# Editing a minibinder against a SigE family sigma factor

The target is a SigE family RNA polymerase sigma factor from Parenemella sanctibonifatiensis, possibly one domain of it.

Target sequence: MARDEEAYLAFVDTSASRLRRMAYLMCGDWQIAEDHTQEALIRMFVKWNRVEESGRLAYARRVLTRIIIDESRKARHKRERTGDLEDRPANREAVAAVADNVDLQRALASLPARQRACVVLRFVDDLSVADTASAMNTSQGTVKSQTAKALEHLRSVLSPSLLPAVGASA

Starting binder: MKKFSEIIKEIFESNDDYENVYLQLKLLRFQAKLKGNEELVKIVDKIIEKLDENYKKGGSPEEVYEKFKSFL

Backbone model:
């Protein structure tokens, strides 16, 4: 019991900032990202003995991603009562970002929540398509299509100077 | 338009927190991927690997940058 608590605190020490940064990029609000990260870590603590050490970060990431997507869905349901069907990014300024990353952060915030989750997991956390699908509880096909839509959107919003012509992908 | 070496310098100079440096490097890596610049992706990955090593030693992010700036 005390050893479990020590191991859990060590996990939090090594993982919380990463999870919090991930949550921030997904939800666009630092305070909300902190709250969601704390909830995910609490759920990790509850499941501590059911998840092998090597899978604990993946589990916490999955929980956190599901919390963020579920909260986006709830906010969308509220907007449906007012006739607004699109997920809107949090209207907040980037926090502690260098100048060249500010435009990228704003572009990420303009994505629908599920597309934003896909690209954050795929390209910031560097997860495979399969691991991303697992984290989002969806199919690999959905991850691939949402990622492609997100990348197309990012290219259309970012200036050409941020996306130089390199290879066929341009 | 800034060179990537100048952007990396700014990341380390603007952030003394490992997790902020990690985040900014991951975003820079994402930009490099969008631009199709696999060489810069590899450079950023090497920096991240050294940050992981240095974090375990209790060193500062600046120590990693000092070792890398001659190669940038």
């Amino acid at each position: 019991m005390a050893r479990d608590e020590e191991a859990y605190l060590a996990f939090v020490d090594t993982s919380a900032s990463r999870l919090r940064r991930m949550a921030y990029l997904m939800c666009g609000d630092w305070q909300i990202a902190e709250d969601h990260t704390q909830e995910a870590l609490i759920r990790m603590f509850v499941k501590w003995n059911r998840v092998e050490e090597s899978g604990r970060l993946a589990y916490a990431r999955r929980v956190l991603t599901r919390i963020i997507i579920d909260e986006s869905r709830k906010a969308r349901h509220k907007r449906e009562r007012t006739g607004d069907l699109e997920d809107r990014p949090a209207n907040r300024e980037a926090v502690a970002a260098v100048a060249d990353n500010v435009d990228l952060q704003r572009a990420l915030a303009s994505l629908p929540a599920r597309q934003r989750a896909c690209v954050v997991l795929r390209f910031v956390d560097d997860l495979s398509v399969a691991d991303t699908a697992s984290a989002m509880n969806t199919s690999q096909g959905t991850v691939k299509s949402q990622t492609a839509k997100a990348l197309e959107h990012l290219r259309s919003v970012l200036s050409p100077s941020l996306l130089p012509a390199v290879g066929a992908s341009a | 338009m800034k060179k990537f070496s100048e952007i990396i310098k700014e990341i380390f100079e603007s952030n003394d927190d490992y997790e902020n440096v990690y985040l900014q490097l991951k975003l820079l890596r994402f930009q490099a991927k969008l631009k199709g610049n696999e060489e810069l992706v590899k450079i950023v990955d090497k920096i991240i690997e050294k940050l992981d090593e240095n974090y375990k030693k209790g060193g500062s992010p600046e120590e990693v940058y000092e070792k890398f700036k001659s190669f940038l």

All structures and binding effects here are computed estimates that only experiments could confirm.

## Step 1

Q: What do the binder edits I7→A in helix 1 and I47→M in helix 3 do?

A: Computed binding is about unchanged, so the starting design remains the baseline. I7 only grazes the target's D100, and A7 grazes its V98 instead. Position 47 makes no lasting contact either way.

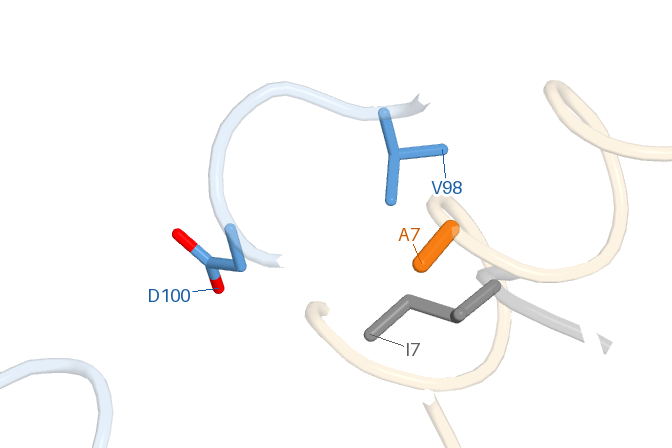
I7→A near target V98 and D100, with the old side chain gray, the new one orange and target residues blue. The close-ups each come from a single predicted structure, whose polar contacts are dashed; the text follows the consensus of the predictions, so the two can differ.

## Step 2

Q: What about S14→V in helix 1 with K33→Y in helix 2?

A: This pair is predicted to boost binding and enters the baseline. K33 lies against target F123 and forms a salt bridge with D126. Y33 gives up the bridge but reaches both F123 and L151, a nonpolar patch that plausibly suits a ring. Binder L28 and R29 gain hydrogen bonds to target N101 and F123, respectively. V14 merely brushes target A96, though its share cannot be separated.

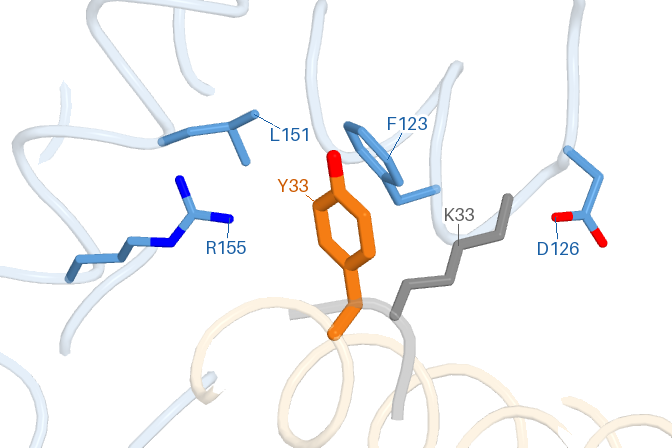
K33→Y beside target F123, D126 and L151.

## Step 3

Q: How does the binder respond to N15→V in a loop and L27→F in helix 2?

A: Predicted affinity is lower, and the baseline stands. F27 retains the leucine's contacts with target L25, N101, L104 and Q105 and adds L108, but binder I7, Q24 and L28 lose contacts. The larger ring may shift its neighbours. V15 also loses a faint touch on target A96.

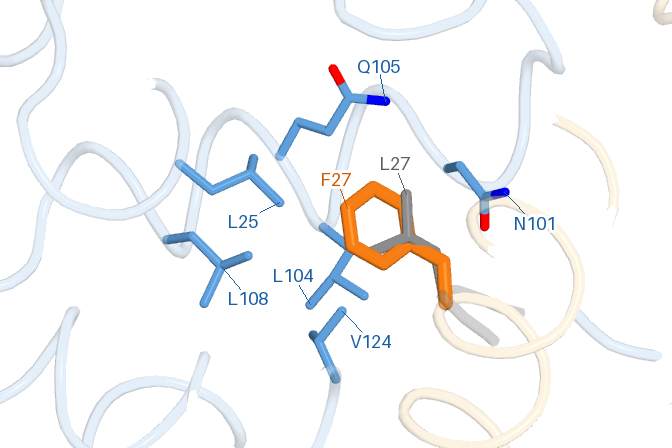
L27→F among target L25, N101, L104, Q105 and L108.

## Step 4

Q: What follows from E19→Y and K26→R, both in helix 2?

A: Computed binding goes down, so neither is kept. Y19 rests on target R18, which E19 only skimmed. R26 still meets target V124, but the salt bridges from binder positions 26 and 29 to target D126 disappear. Arginine preserves the charge, yet its broader tip may fit this cluster less well.

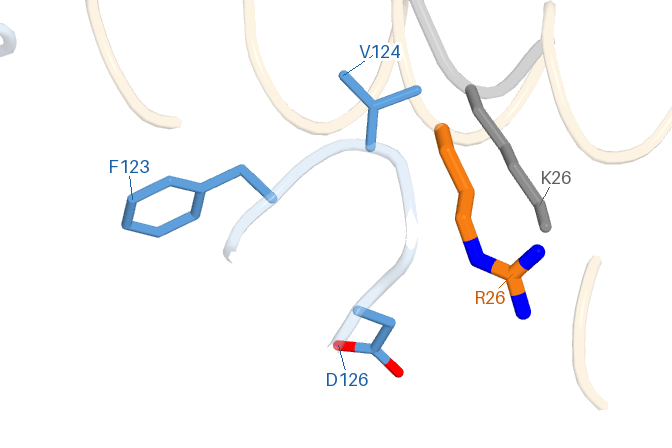
K26→R near target F123, V124 and D126.

## Step 5

Q: What if I7→A in helix 1 accompanies Q24→H in helix 2?

A: Predicted affinity is much the same, and the baseline holds. H24 maintains the glutamine's hydrogen bonding to target N101 and its contact with A97, while adding V95 and V98. A7 loses touch with target D100. Both edits may be neutral, or they may cancel.

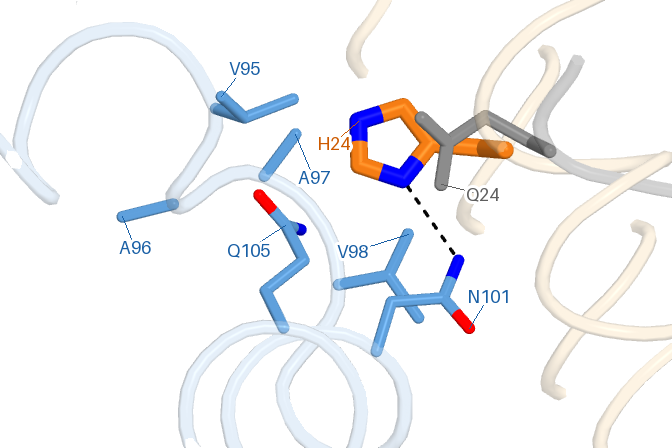
Q24→H beside target V95, A97, V98 and N101.

## Step 6

Q: Further along helix 2, what do L34→Q and K35→V do?

A: They are predicted to diminish binding greatly and are discarded. In the baseline, L34 nestles against target L151, L154 and R155, and K35 hydrogen-bonds to the backbone of target S159. The variant cannot be placed reliably, but a polar glutamine would plausibly suit those leucines poorly.

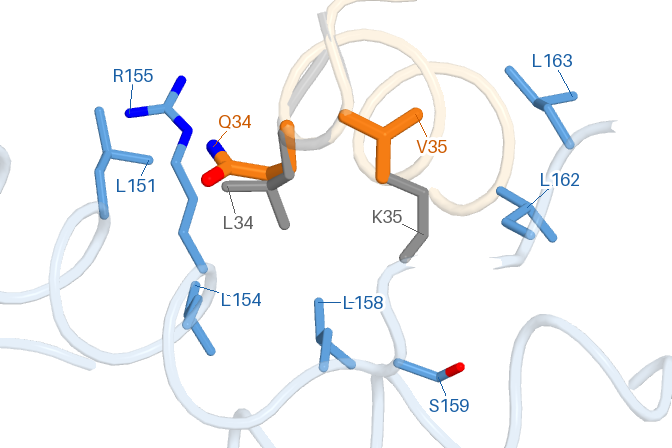
L34→Q and K35→V, laid onto the earlier design's pose, near target L151, L154, R155 and S159.

## Step 7

Q: Where do E10→N in helix 1 and L27→Y in helix 2 lead?

A: Predicted affinity is far lower, leaving the baseline in place. Y27 gains a hydrogen bond to target Q105, but binder positions 10 and 11 let go of target V98, and I7 leaves target D100. As with phenylalanine, a ring at 27 may disturb the surrounding fit, although N10 could contribute.

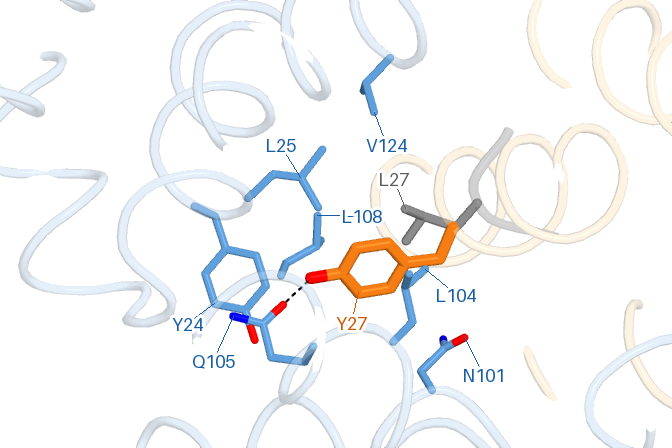
L27→Y among target L25, N101, L104 and Q105.

## Step 8

Q: What happens with M1→F at the binder's N-terminus and K35→M in helix 2?

A: Computed binding goes down, and the pair is dropped. F1 loses the methionine's contact with target S161. M35 exchanges a hydrogen bond to the target's S159 backbone for nonpolar contact with L162, perhaps a poor trade on a loop with exposed backbone groups.

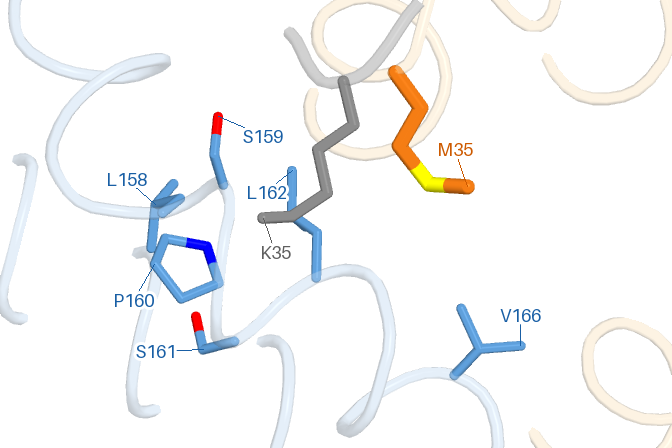
K35→M along target residues L158 to L162.

## Step 9

Q: How do N20→D in helix 2 and Y55→R in helix 3 fare?

A: Predicted affinity is higher, and both join the baseline. N20 hydrogen-bonds to target R21, whereas D20, similar in shape but negatively charged, forms a salt bridge with it. That pairing is a likely reason, since position 55 has no stable target contact before or after, but neither edit is tested alone.

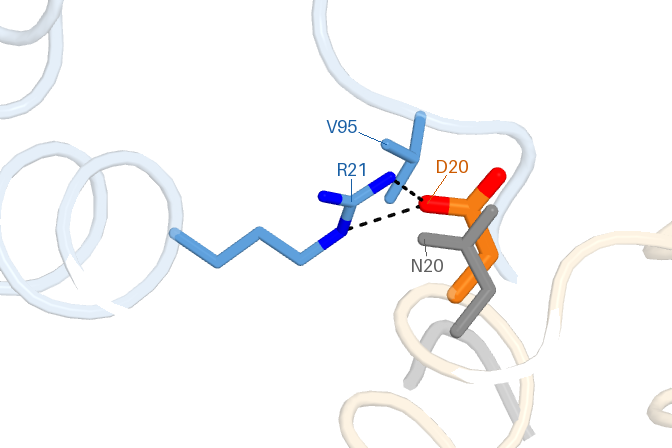
N20→D near target R21 and V95.

## Step 10

Q: What is the effect of F4→Y in helix 1 and L40→V in helix 3?

A: Computed binding stays about level, so the baseline is retained. F4 skims target P164, and L40 skims target L163, P164 and V166. Their replacements lose these glancing contacts, which apparently contribute little.

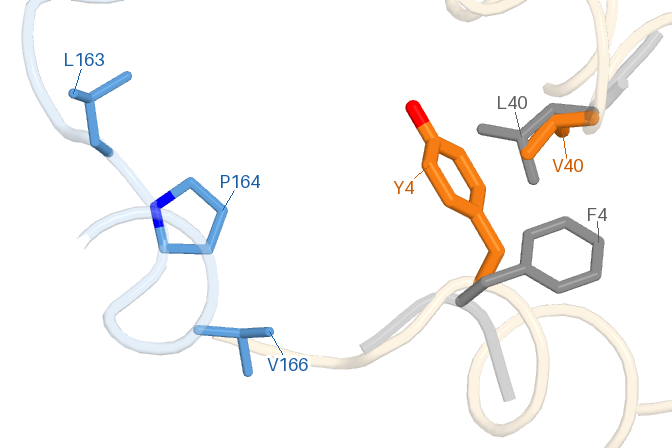
F4→Y and L40→V near target L163, P164 and V166.

## Step 11

Q: And I7→V in helix 1 with L34→W in helix 2?

A: Computed binding goes down steeply, and both are set aside. No trustworthy bound arrangement emerges. I7 had touched target P164, but earlier steps tolerate alanine there. Suspicion therefore falls on tryptophan, which may be too bulky for leucine's place against target L151, L154 and R155.

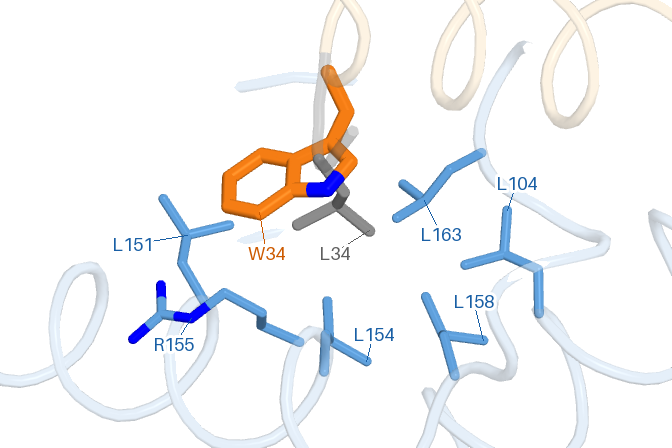
L34→W beside target L151, L154 and R155.

## Step 12

Q: What comes of the helix 2 neighbours K26→M and L27→H?

A: Predicted affinity is much lower, and the baseline stays. K26 had leaned on target V124, and L27 on the patch around target L25 and L104. The variant's placement is uncertain. Histidine is another ring at 27, and a polar one, while methionine removes a positive charge near target D126; either could matter.

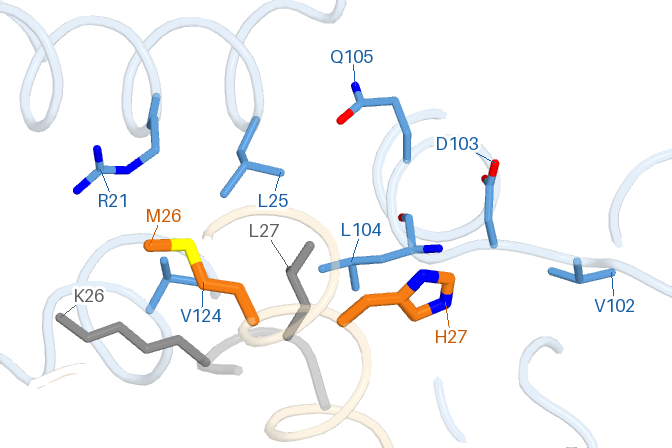
L27→H and K26→M near target L25, L104, Q105 and V124.

## Step 13

Q: What do N15→L in the loop and Y33→L in helix 2 bring?

A: The pair is predicted to diminish binding sharply and is not adopted. L33 still touches target F123 but no longer L151, suggesting that tyrosine's reach is useful. L15 loses a slight contact with target A96, and binder K35 loses its hydrogen bond to target S159.

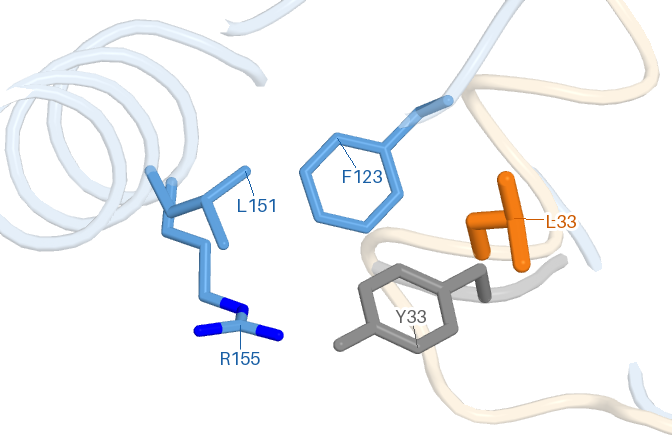
Y33→L beside target F123, L151 and R155.

## Step 14

Q: What if L34→W is paired with K35→N in helix 2?

A: Predicted affinity is far lower, so the baseline is unchanged. L34 had sat against target L151, L154 and R155, and K35 against target S159 and P160; the new contacts cannot be modelled with confidence. Tryptophan is the edit shared with step 11, strengthening the inference that it fits poorly.

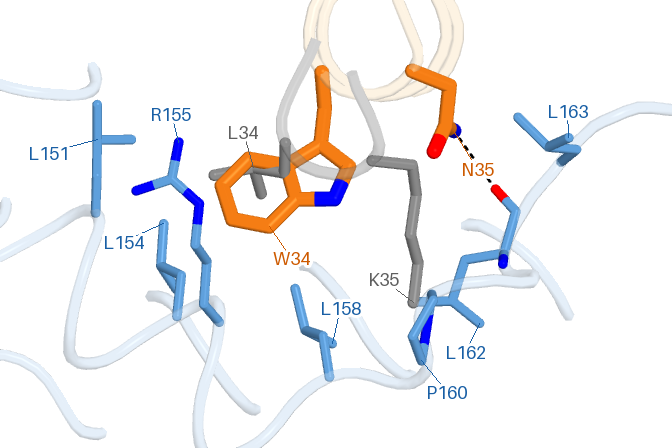
L34→W and K35→N near target L151, L154, R155 and P160.

## Step 15

Q: How do I11→V in helix 1 and F30→Q in helix 2 compare with the baseline?

A: Computed binding goes down a long way, and neither is retained. I11 had touched target V98, while F30 occupied a hydrophobic pocket of target L104, V119, F123, L151 and L154. The variant has no dependable placement, but burying a polar amide there would probably be costly.

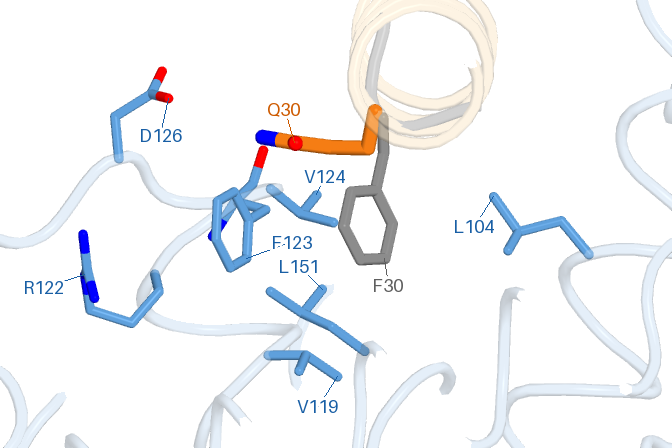
F30→Q, laid onto the earlier design's pose, among target L104, V119, F123 and L151.

## Step 16

Q: What about R29→E in helix 2 and E39→L in helix 3?

A: They are predicted to diminish binding, and the baseline stands. R29 forms a salt bridge with target D126 and hydrogen-bonds to the F123 backbone. E29 does neither, and its negative charge may be unwelcome near the aspartate. Position 39 loses only a marginal contact with target V166.

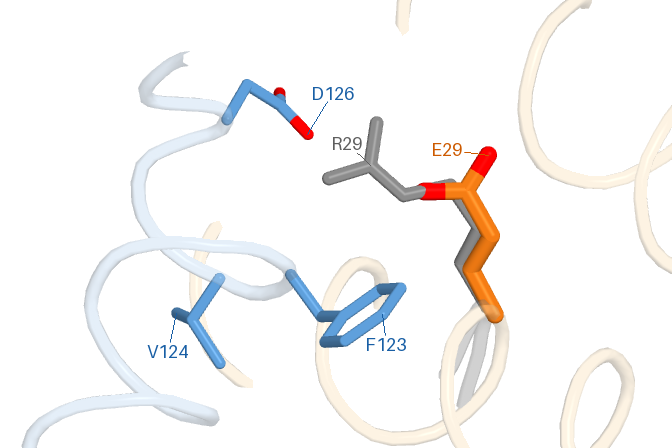
R29→E near target F123, V124 and D126.

## Step 17

Q: What results from F30→L and K35→E in helix 2?

A: Computed binding goes up, making this the baseline. L30 keeps only target L104 and F123 from the phenylalanine's pocket. E35 replaces the lysine's bond to target S159 with hydrogen bonds to the S161 and L162 backbone, and lies against P160 and L162. Binder L28 and Q31 also engage this loop, with Q31 leaving target D100 and N101. A carboxylate can accept bonds from backbone NH groups, which may explain the gain, though the smaller L30 could also help the helix settle.

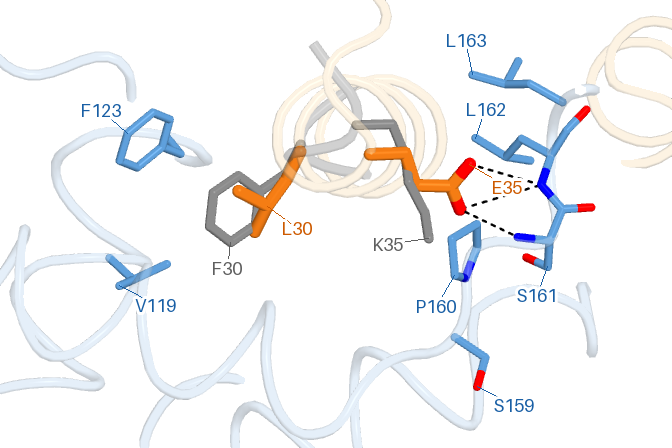
K35→E and F30→L with target F123, P160, S161 and L162.

## Step 18

Q: What do R29→N and E35→L in helix 2 do?

A: Predicted affinity is much lower, and both are rejected. N29 loses the arginine's links to target F123 and D126. L35 touches target L158, S159, P160 and L163, but its side chain cannot hydrogen-bond to the loop's backbone. The added nonpolar contact seems not to replace these polar anchors.

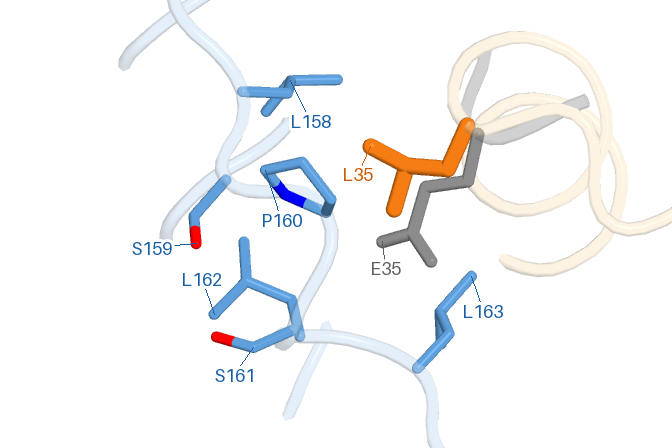
E35→L along target residues L158 to L163.

## The resulting design

The best design comes from step 17 and carries S14→V, N20→D, F30→L, K33→Y, K35→E and Y55→R. Its predicted affinity is far higher than the starting binder's, and its interface is modelled with confidence.

Final binder: MKKFSEIIKEIFEVNDDYEDVYLQLKLLRLQAYLEGNEELVKIVDKIIEKLDENRKKGGSPEEVYEKFKSFL

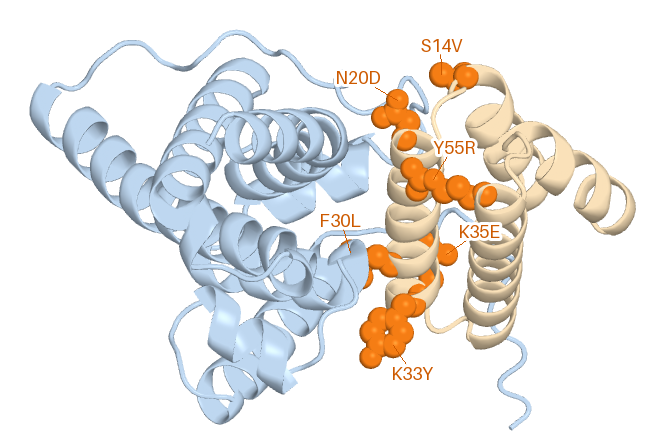
The final complex, with the target pale blue, the binder pale orange and side chains that differ from the start as orange spheres.

## What the predictions favor

Binder helix 2 carries most of the interface. Because the edits come in pairs, preferences at single positions remain inferences. The predictions favor leucine at 27 against target L25 and L104, a hydrophobic leucine or phenylalanine at 30 against target L104 and F123, tyrosine at 33 spanning target F123 and L151, and leucine at 34 against target L151 and L154.

Around this core, they favor charged partners: aspartate at 20 for target R21, lysine at 26 and arginine at 29 for target D126, and glutamate at 35 for the backbone of target S161 and L162. Binder positions 4, 7, 40 and 47 appear more forgiving.

The predictions argue against rings at 27, glutamine at 30 or 34, tryptophan at 34, leucine at 33, removing the arginine at 29, and nonpolar side chains at 35, even where the replacement touches more of the target.